Designing an antibody Fv against an archaeal hydrogenase chaperone

The target is a HypC/HybG/HupF family hydrogenase formation chaperone from a Hadesarchaea archaeon: MCWGVPAKIVKVEGLYAHVDFGGVKKQVLVGVEDIREGEIAVVHAGLIIGKIDEKSLAENLEFYREVIAANFMAEGLSSEEARKRAEEEIKKILQK

The starting Fv, numbered sequentially along its heavy (H:) and light (L:) chains, is: VH: EVQLVESGGGLVQPKGSLKLSCAASGFTFSYFEMNWVRQAPGKGLEWVARINNEFRKYVTYYADSVKDRFTISRDDSQSMLYLQMNNLKTEDTAMYYCVRYGYDYWGQGTSVTVSS VL: DIQMTQSPASLSASVGETVTITCRASGNINNRLAWFQQKQGKSPQLLVYNANRLGDGVPSRFSGSGSGTQYSLKINSLQPEDFGSYYCQHSDSSPSTFGGGTKLEIK

Modelled complex:
Amino acid sequence: MCWGVPAKIVKVEGLYAHVDFGGVKKQVLVGVEDIREGEIAVVHAGLIIGKIDEKSLAENLEFYREVIAANFMAEGLSSEEARKRAEEEIKKILQK
Amino acid sequence: EVQLVESGGGLVQPKGSLKLSCAASGFTFSYFEMNWVRQAPGKGLEWVARINNEFRKYVTYYADSVKDRFTISRDDSQSMLYLQMNNLKTEDTAMYYCVRYGYDYWGQGTSVTVSS
Amino acid sequence: DIQMTQSPASLSASVGETVTITCRASGNINNRLAWFQQKQGKSPQLLVYNANRLGDGVPSRFSGSGSGTQYSLKINSLQPEDFGSYYCQHSDSSPSTFGGGTKLEIK
Repeated sequence: MCWGVPAKIVKVEGLYAHVDFGGVKKQVLVGVEDIREGEIAVVHAGLIIGKIDEKSLAENLEFYREVIAANFMAEGLSSEEARKRAEEEIKKILQK
Repeated sequence: EVQLVESGGGLVQPKGSLKLSCAASGFTFSYFEMNWVRQAPGKGLEWVARINNEFRKYVTYYADSVKDRFTISRDDSQSMLYLQMNNLKTEDTAMYYCVRYGYDYWGQGTSVTVSS
Repeated sequence: DIQMTQSPASLSASVGETVTITCRASGNINNRLAWFQQKQGKSPQLLVYNANRLGDGVPSRFSGSGSGTQYSLKINSLQPEDFGSYYCQHSDSSPSTFGGGTKLEIK
């Protein structure tokens, strides 16, 4: 099963898209068709590999919280800080 | 560097079969939707088929001109894309290109000639 | 399916001239349009994506423009290496269809 970090799509430019990772906008490569601004991308290794809807994110909150936290820890945050930031990010994605 | 290398083309009689292969390297093949595009001699580019990644359940799509005769498939563990072509017609004569989504990298092509 | 109508089918021009190639889509493709160059005997190469963005390593004398259903590729100050065939392609929906091509020849 492919695992990826959920991130809001800010802009789509064909080959590339811009996604929001906890307030930080990053350019990522697009590997699949039919992604749109405002959707929740699944990002793995700098690449959009698919998308999920809010229902799917909500039904798998603990899994995606851990994935987002792991991403923050890879950027240098402590485990405690990363989990707090991951919870904030999920709330932001789901609130709109 | 991204590389796509097609093989398996050749001369085949009408109603015959041929299987094309594409070896991918330099990128994470399993994450990309993959395509076959063909070009008949002296003609333009024609999209043939697409296969999605594992996250999108490997769903396939075909041009009407090849539907029910061609089968696209992939082996992510070997980074290979395939096109099984059955019941070939002279109209299928073309250079066949392996292309990843984004169409930023193309293989060199493999030539298929369908002739009596 | 979205159909792409590309014009002209062929074009003769001299080194140093400026040329424009156009594509019309049968429906709105939301700037999801690419341009490709294909030199004789070679695979197509990406020039422009998202209507107006240059691919990596593409000279700035190439530019794309347009929106909605009408798009253009402009080549300023033609160089000898620019002669060949040009194709547009949409990627807004499946299938991703190509224009019929434009053969650009030296006059």

All structures and outcomes here come from computational predictions of the binding interface, not from measurements.

After H:R100N, the binder is predicted to bind more loosely. In CDR-H3, H:Arg100 only grazes target Leu29, yet with asparagine there the complex cannot be placed reliably. So faint a contact hardly explains the loss; the arginine may instead support the loop. The starting design remains the best design so far.

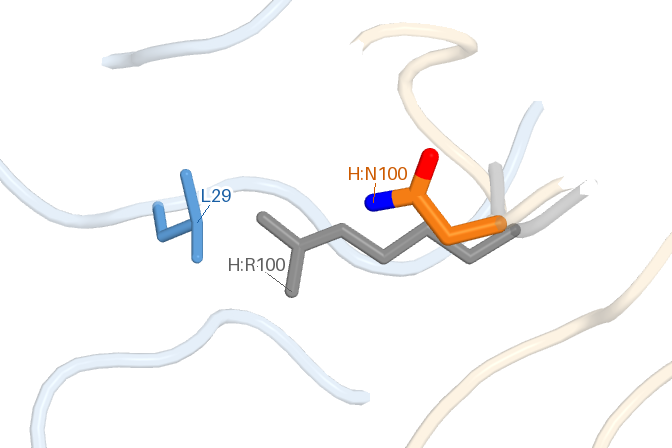
H:R100N near target Leu29, with the variant laid onto the earlier pose, the old side chain gray, the new one orange and the target blue. Here and below, any dashes link polar atoms that lie close in one sampled model; some don't hold up in repeat predictions, and the text doesn't count them.

The prediction for H:E33N is that binding deteriorates. H:Glu33, in CDR-H1, lies against target Val32 and Glu33, shares a backbone hydrogen bond with target Gly31, and hydrogen-bonds to the backbone of target Glu33. Asparagine removes a close pairing of negative charges but leaves the binding mode uncertain, suggesting that the glutamate's fit outweighs the repulsion. The edit is dropped.

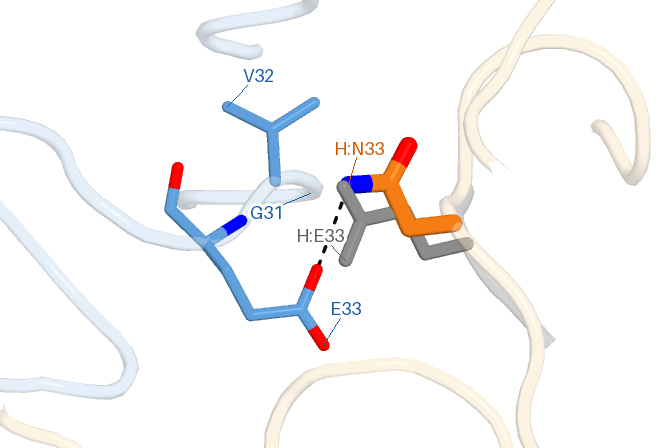
H:E33N beside target Gly31, Val32 and Glu33.

The H:F55T variant is predicted to keep its affinity. In CDR-H2, H:Phe55 covers target Val42, Ile49 and Gly50, whereas threonine reaches only Ile49. Elsewhere, H:Arg50 replaces H:Glu33 against target Glu33, and L:Arg32 draws away from target Arg36. The ring appears dispensable, but with no gain, phenylalanine stays.

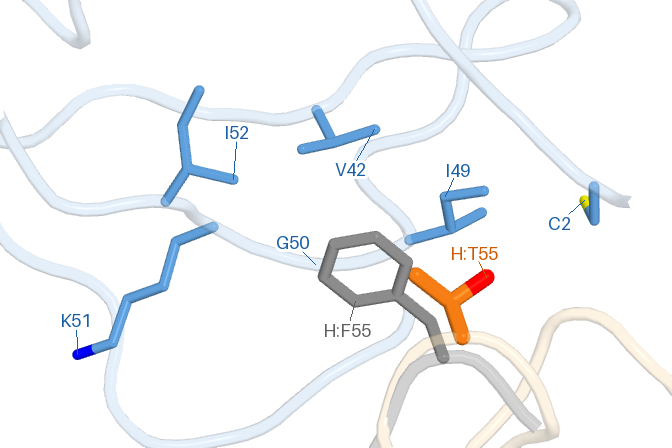
H:F55T with target Val42, Ile49, Gly50 and their neighbors.

After L:N30Y, the binder is predicted to bind tighter. Neither asparagine nor tyrosine at this CDR-L1 position makes lasting contact with the target, so the benefit is probably indirect. L:Ser94 gains a hydrogen bond to target Glu33 and H:Arg50 settles against the same residue, while H:Tyr31 loses touch with target Cys2. This variant becomes the best design so far.

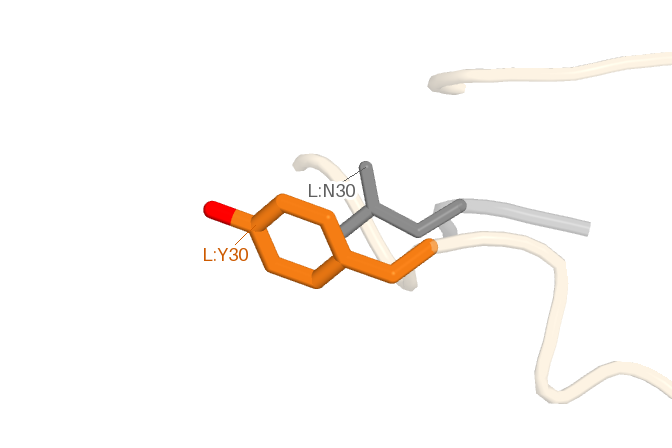
L:N30Y, with no target residue close enough to be drawn.

For H:N53S, modelled binding deteriorates sharply. H:Asn53, in CDR-H2, hydrogen-bonds to the backbone of target Ile49, and the serine variant finds no dependable position on the target. Serine is also polar, but it may be too short to reach a partner held fixed in a strand. Asparagine is retained.

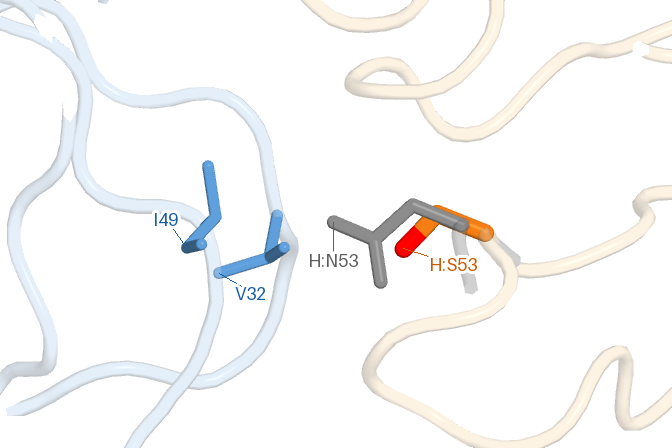
H:N53S near target Val32 and Ile49.

The H:E54Q variant is expected to lose affinity. This CDR-H2 edit removes a negative charge while preserving size. Neither side chain engages the target consistently, so the contacts do not explain the result, and the edit is discarded.

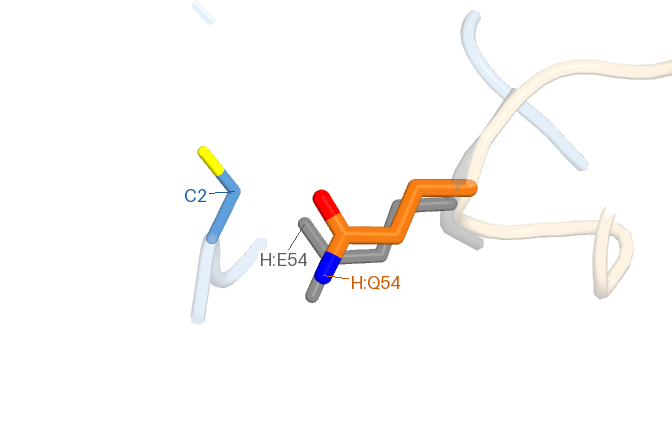
H:E54Q near target Cys2.

After H:G102K, the binder is expected to bind far more loosely. H:Gly102, in CDR-H3, just brushes target Leu15, and with lysine no convincing complex emerges. A long, charged side chain may find no room beside this hydrophobic residue, or the loop may need a backbone shape that favors glycine. Glycine stays.

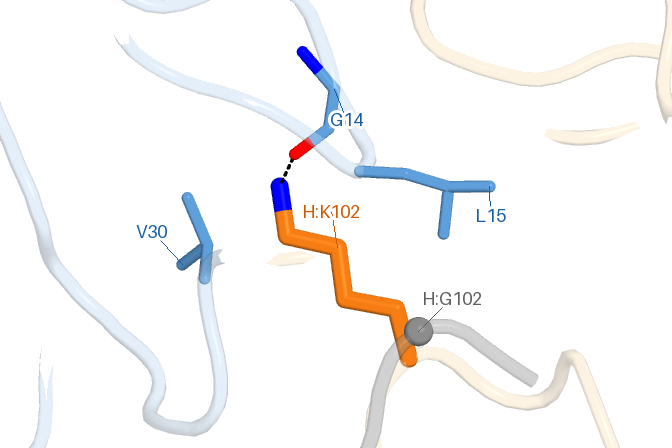
H:G102K with target Gly14, Leu15 and Val30.

With H:F55Y, predicted binding holds steady. In the best design so far, H:Phe55 rests on target Cys2, Val42, Ile49 and Gly50. Tyrosine keeps all but Cys2, which H:Tyr31 picks up. The added hydroxyl seems tolerated but forms no hydrogen bond to the target, and the edit is not carried forward.

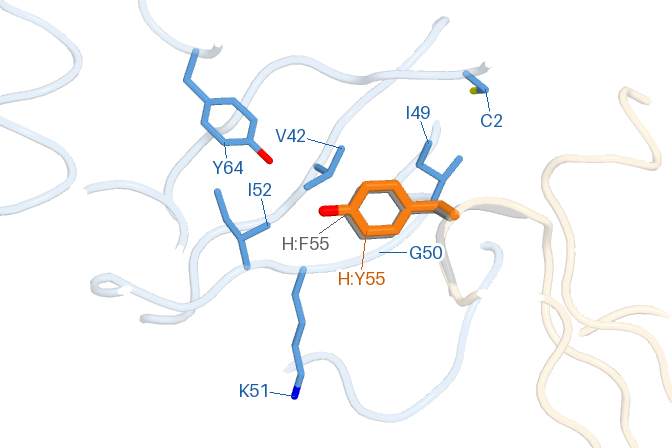
H:F55Y with target Cys2, Val42, Ile49, Gly50 and nearby residues.

The H:F55V variant loses affinity in the model. Valine still touches target Cys2 and Ile49 but gives up Val42 and Gly50, and L:Arg53 no longer rests against target Glu13. Lost coverage cannot be the whole explanation, since the similarly sized threonine was tolerated, albeit before L:N30Y. Phenylalanine is kept.

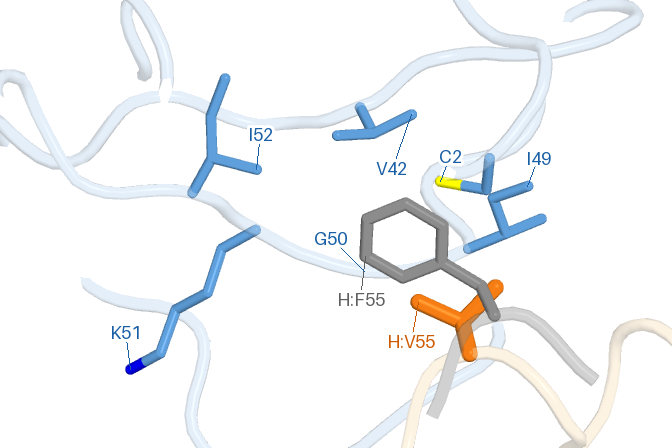
H:F55V with target Cys2, Val42, Ile49, Gly50 and surrounding residues.

After H:N53V, the binder is predicted to bind much more loosely. Valine's side chain cannot replace the hydrogen bond from H:Asn53 to the backbone of target Ile49, and the complex becomes poorly defined. Together with the serine result, this suggests that the position needs both polarity and reach. The edit is rejected.

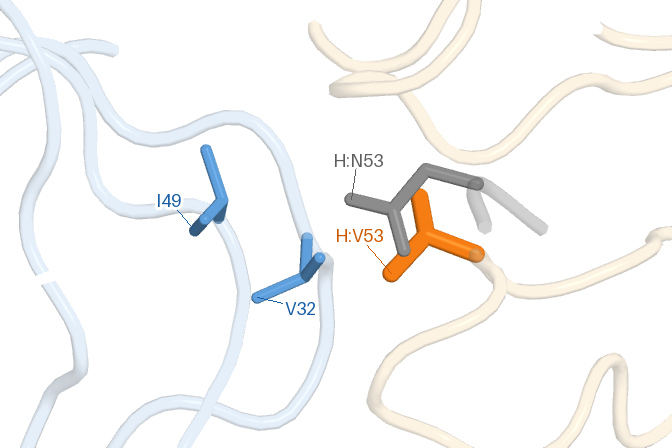
H:N53V near target Val32 and Ile49.

The forecast for H:F32L is that binding deteriorates greatly. H:Phe32, in CDR-H1, sits against target Leu29, Gly31 and Leu47, while the leucine variant has no trustworthy docking position. Hydrophobicity alone seems insufficient: a flat ring can lie over a glycine and span the nearby leucines in a way that a branched chain may not. The phenylalanine remains.

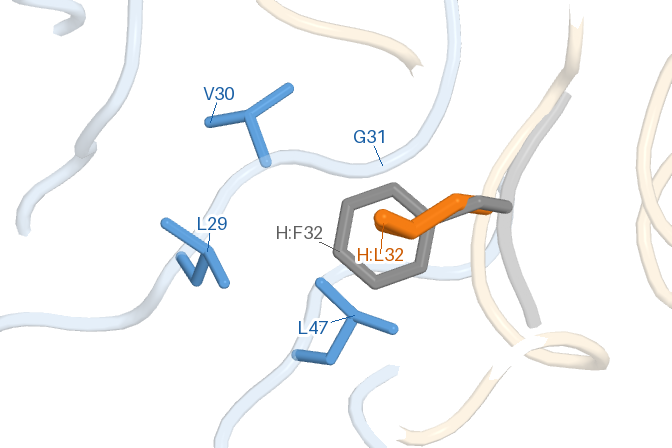
H:F32L laid onto the earlier pose, with target Leu29, Val30, Gly31 and Leu47.

The L:S91W variant is expected to keep its affinity. L:Ser91, in CDR-L3, has no persistent target contact. Tryptophan reaches target Gly14, and H:Tyr31 regains target Cys2. There is apparently room for bulk here, but the added contact brings no clear benefit, so serine stays.

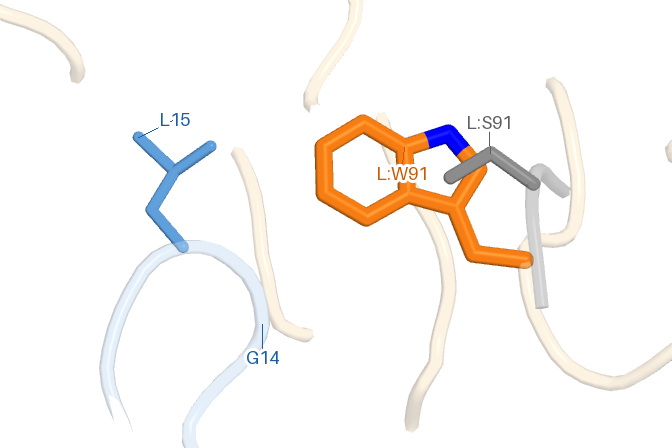
L:S91W beside target Gly14 and Leu15.

After L:Y49R, the binder is predicted to bind far more loosely. The framework residue L:Tyr49 leans on target Leu15, and with arginine the Fv's placement becomes unreliable. A flexible, charged side chain is probably a poor substitute for an aromatic surface against leucine. The edit is set aside.

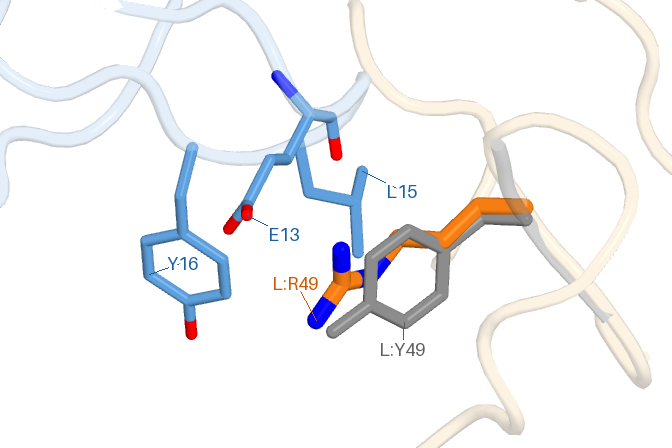
L:Y49R laid onto the earlier pose, with target Glu13, Leu15 and Tyr16.

For H:Y31V, computed binding deteriorates. H:Tyr31, in CDR-H1, hydrogen-bonds to target His44 and lies against His44, Leu47 and Ile49. The valine variant yields no well-defined complex. Valine might suit the hydrophobic neighbors, but its side chain cannot hydrogen-bond to the histidine, which may account for the loss. It is not adopted.

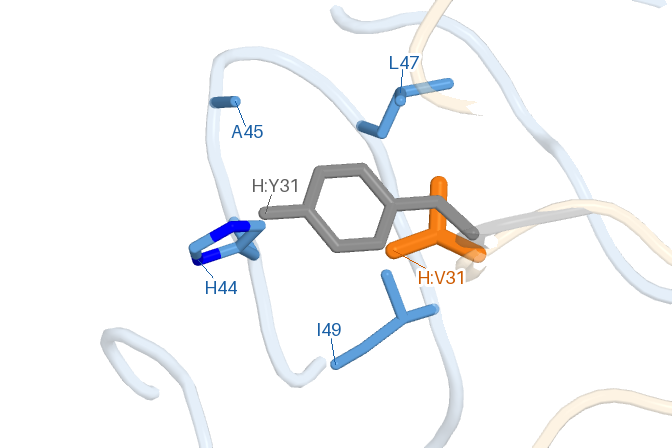
H:Y31V with target His44, Ala45, Leu47 and Ile49.

The H:Y31D variant is predicted to gain a great deal of affinity. Like tyrosine, aspartate hydrogen-bonds to target His44 and touches His44, Leu47 and Ile49. Because the partners are unchanged, they alone do not explain the gain, but a compact carboxylate may pair better with histidine than a bulky phenol does. Carrying L:N30Y and H:Y31D, this is now the best design so far.

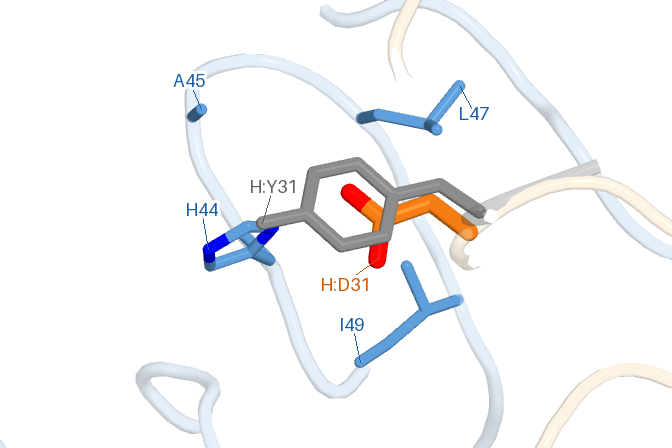
H:Y31D with target His44, Ala45, Leu47 and Ile49.

After H:Y101P, the binder is expected to bind tighter. In CDR-H3, H:Tyr101 runs along target Val30, Gly31, Val32 and Glu33, whereas proline touches only Gly31 and Val32. Elsewhere, H:Arg56 meets target Gly50, L:Arg32 meets target Val12, and L:Asn50 leaves target Gly14. L:Ser94 moves its backbone hydrogen bond from target Glu33 to Asp34. The smaller, more rigid proline may steady the loop and let the Fv reseat. The edit is kept.

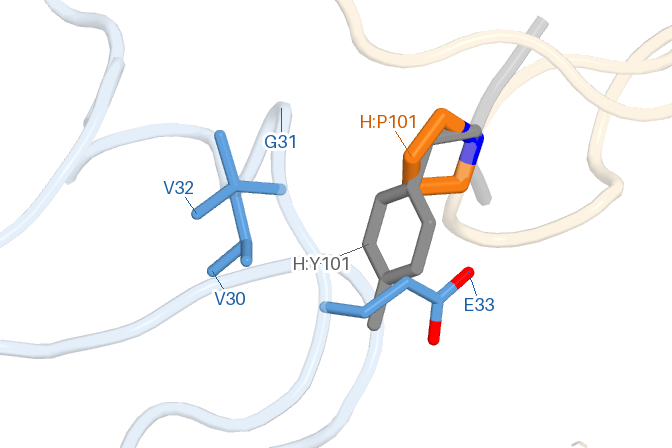
H:Y101P along target Val30, Gly31, Val32 and Glu33.

The best design overall combines L:N30Y, H:Y31D and H:Y101P. It is predicted to bind far better than the starting design, although confidence in its modelled interface is only moderate.

Its sequence is: VH: EVQLVESGGGLVQPKGSLKLSCAASGFTFSDFEMNWVRQAPGKGLEWVARINNEFRKYVTYYADSVKDRFTISRDDSQSMLYLQMNNLKTEDTAMYYCVRPGYDYWGQGTSVTVSS VL: DIQMTQSPASLSASVGETVTITCRASGNIYNRLAWFQQKQGKSPQLLVYNANRLGDGVPSRFSGSGSGTQYSLKINSLQPEDFGSYYCQHSDSSPSTFGGGTKLEIK

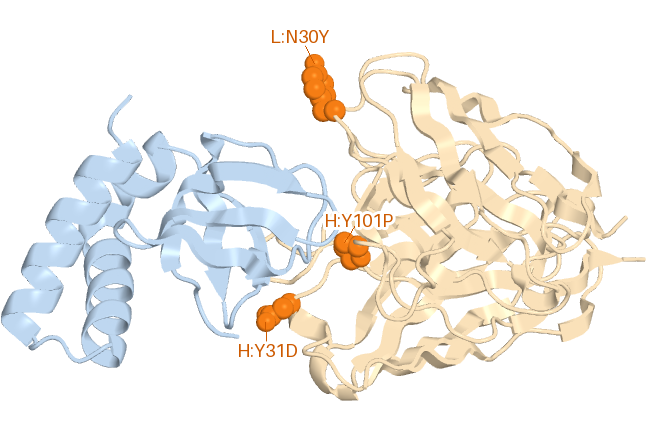
The final complex, with the target pale blue, the binder pale orange and the changed side chains as orange spheres.

Along the target's strands, the predictions favor precise polar contacts beside hydrophobic ones. Target His44 prefers a hydrogen-bonding partner, with H:Asp31 the best of those tried, and the backbone of target Ile49 is well served by the amide of H:Asn53. Target Gly31 and Leu47 favor the ring of H:Phe32. The surface around target Val42, Ile49 and Gly50 is more forgiving, accepting phenylalanine, tyrosine or threonine at H:55, though valine fares worse.

Along the target loop from Gly31 to Arg36, the models favor H:Glu33 for its hydrogen bonds to the backbone and a compact H:Pro101 against Gly31 and Val32. Target Leu15 is best met by the aromatic L:Tyr49, with glycine at H:102. Salt bridges join H:Arg50, L:Arg53 and L:Asp92 to target Asp34, Glu13 and Arg36, respectively, though these binder residues were never varied.

The predictions argue against long, positive side chains beside target Leu15, aliphatic replacements at H:31, H:32 or H:53, and shortening H:Asn53 or H:Glu33. They also favor keeping H:Arg100, H:Glu54 and L:Tyr30, which matter despite making little or no contact with the target.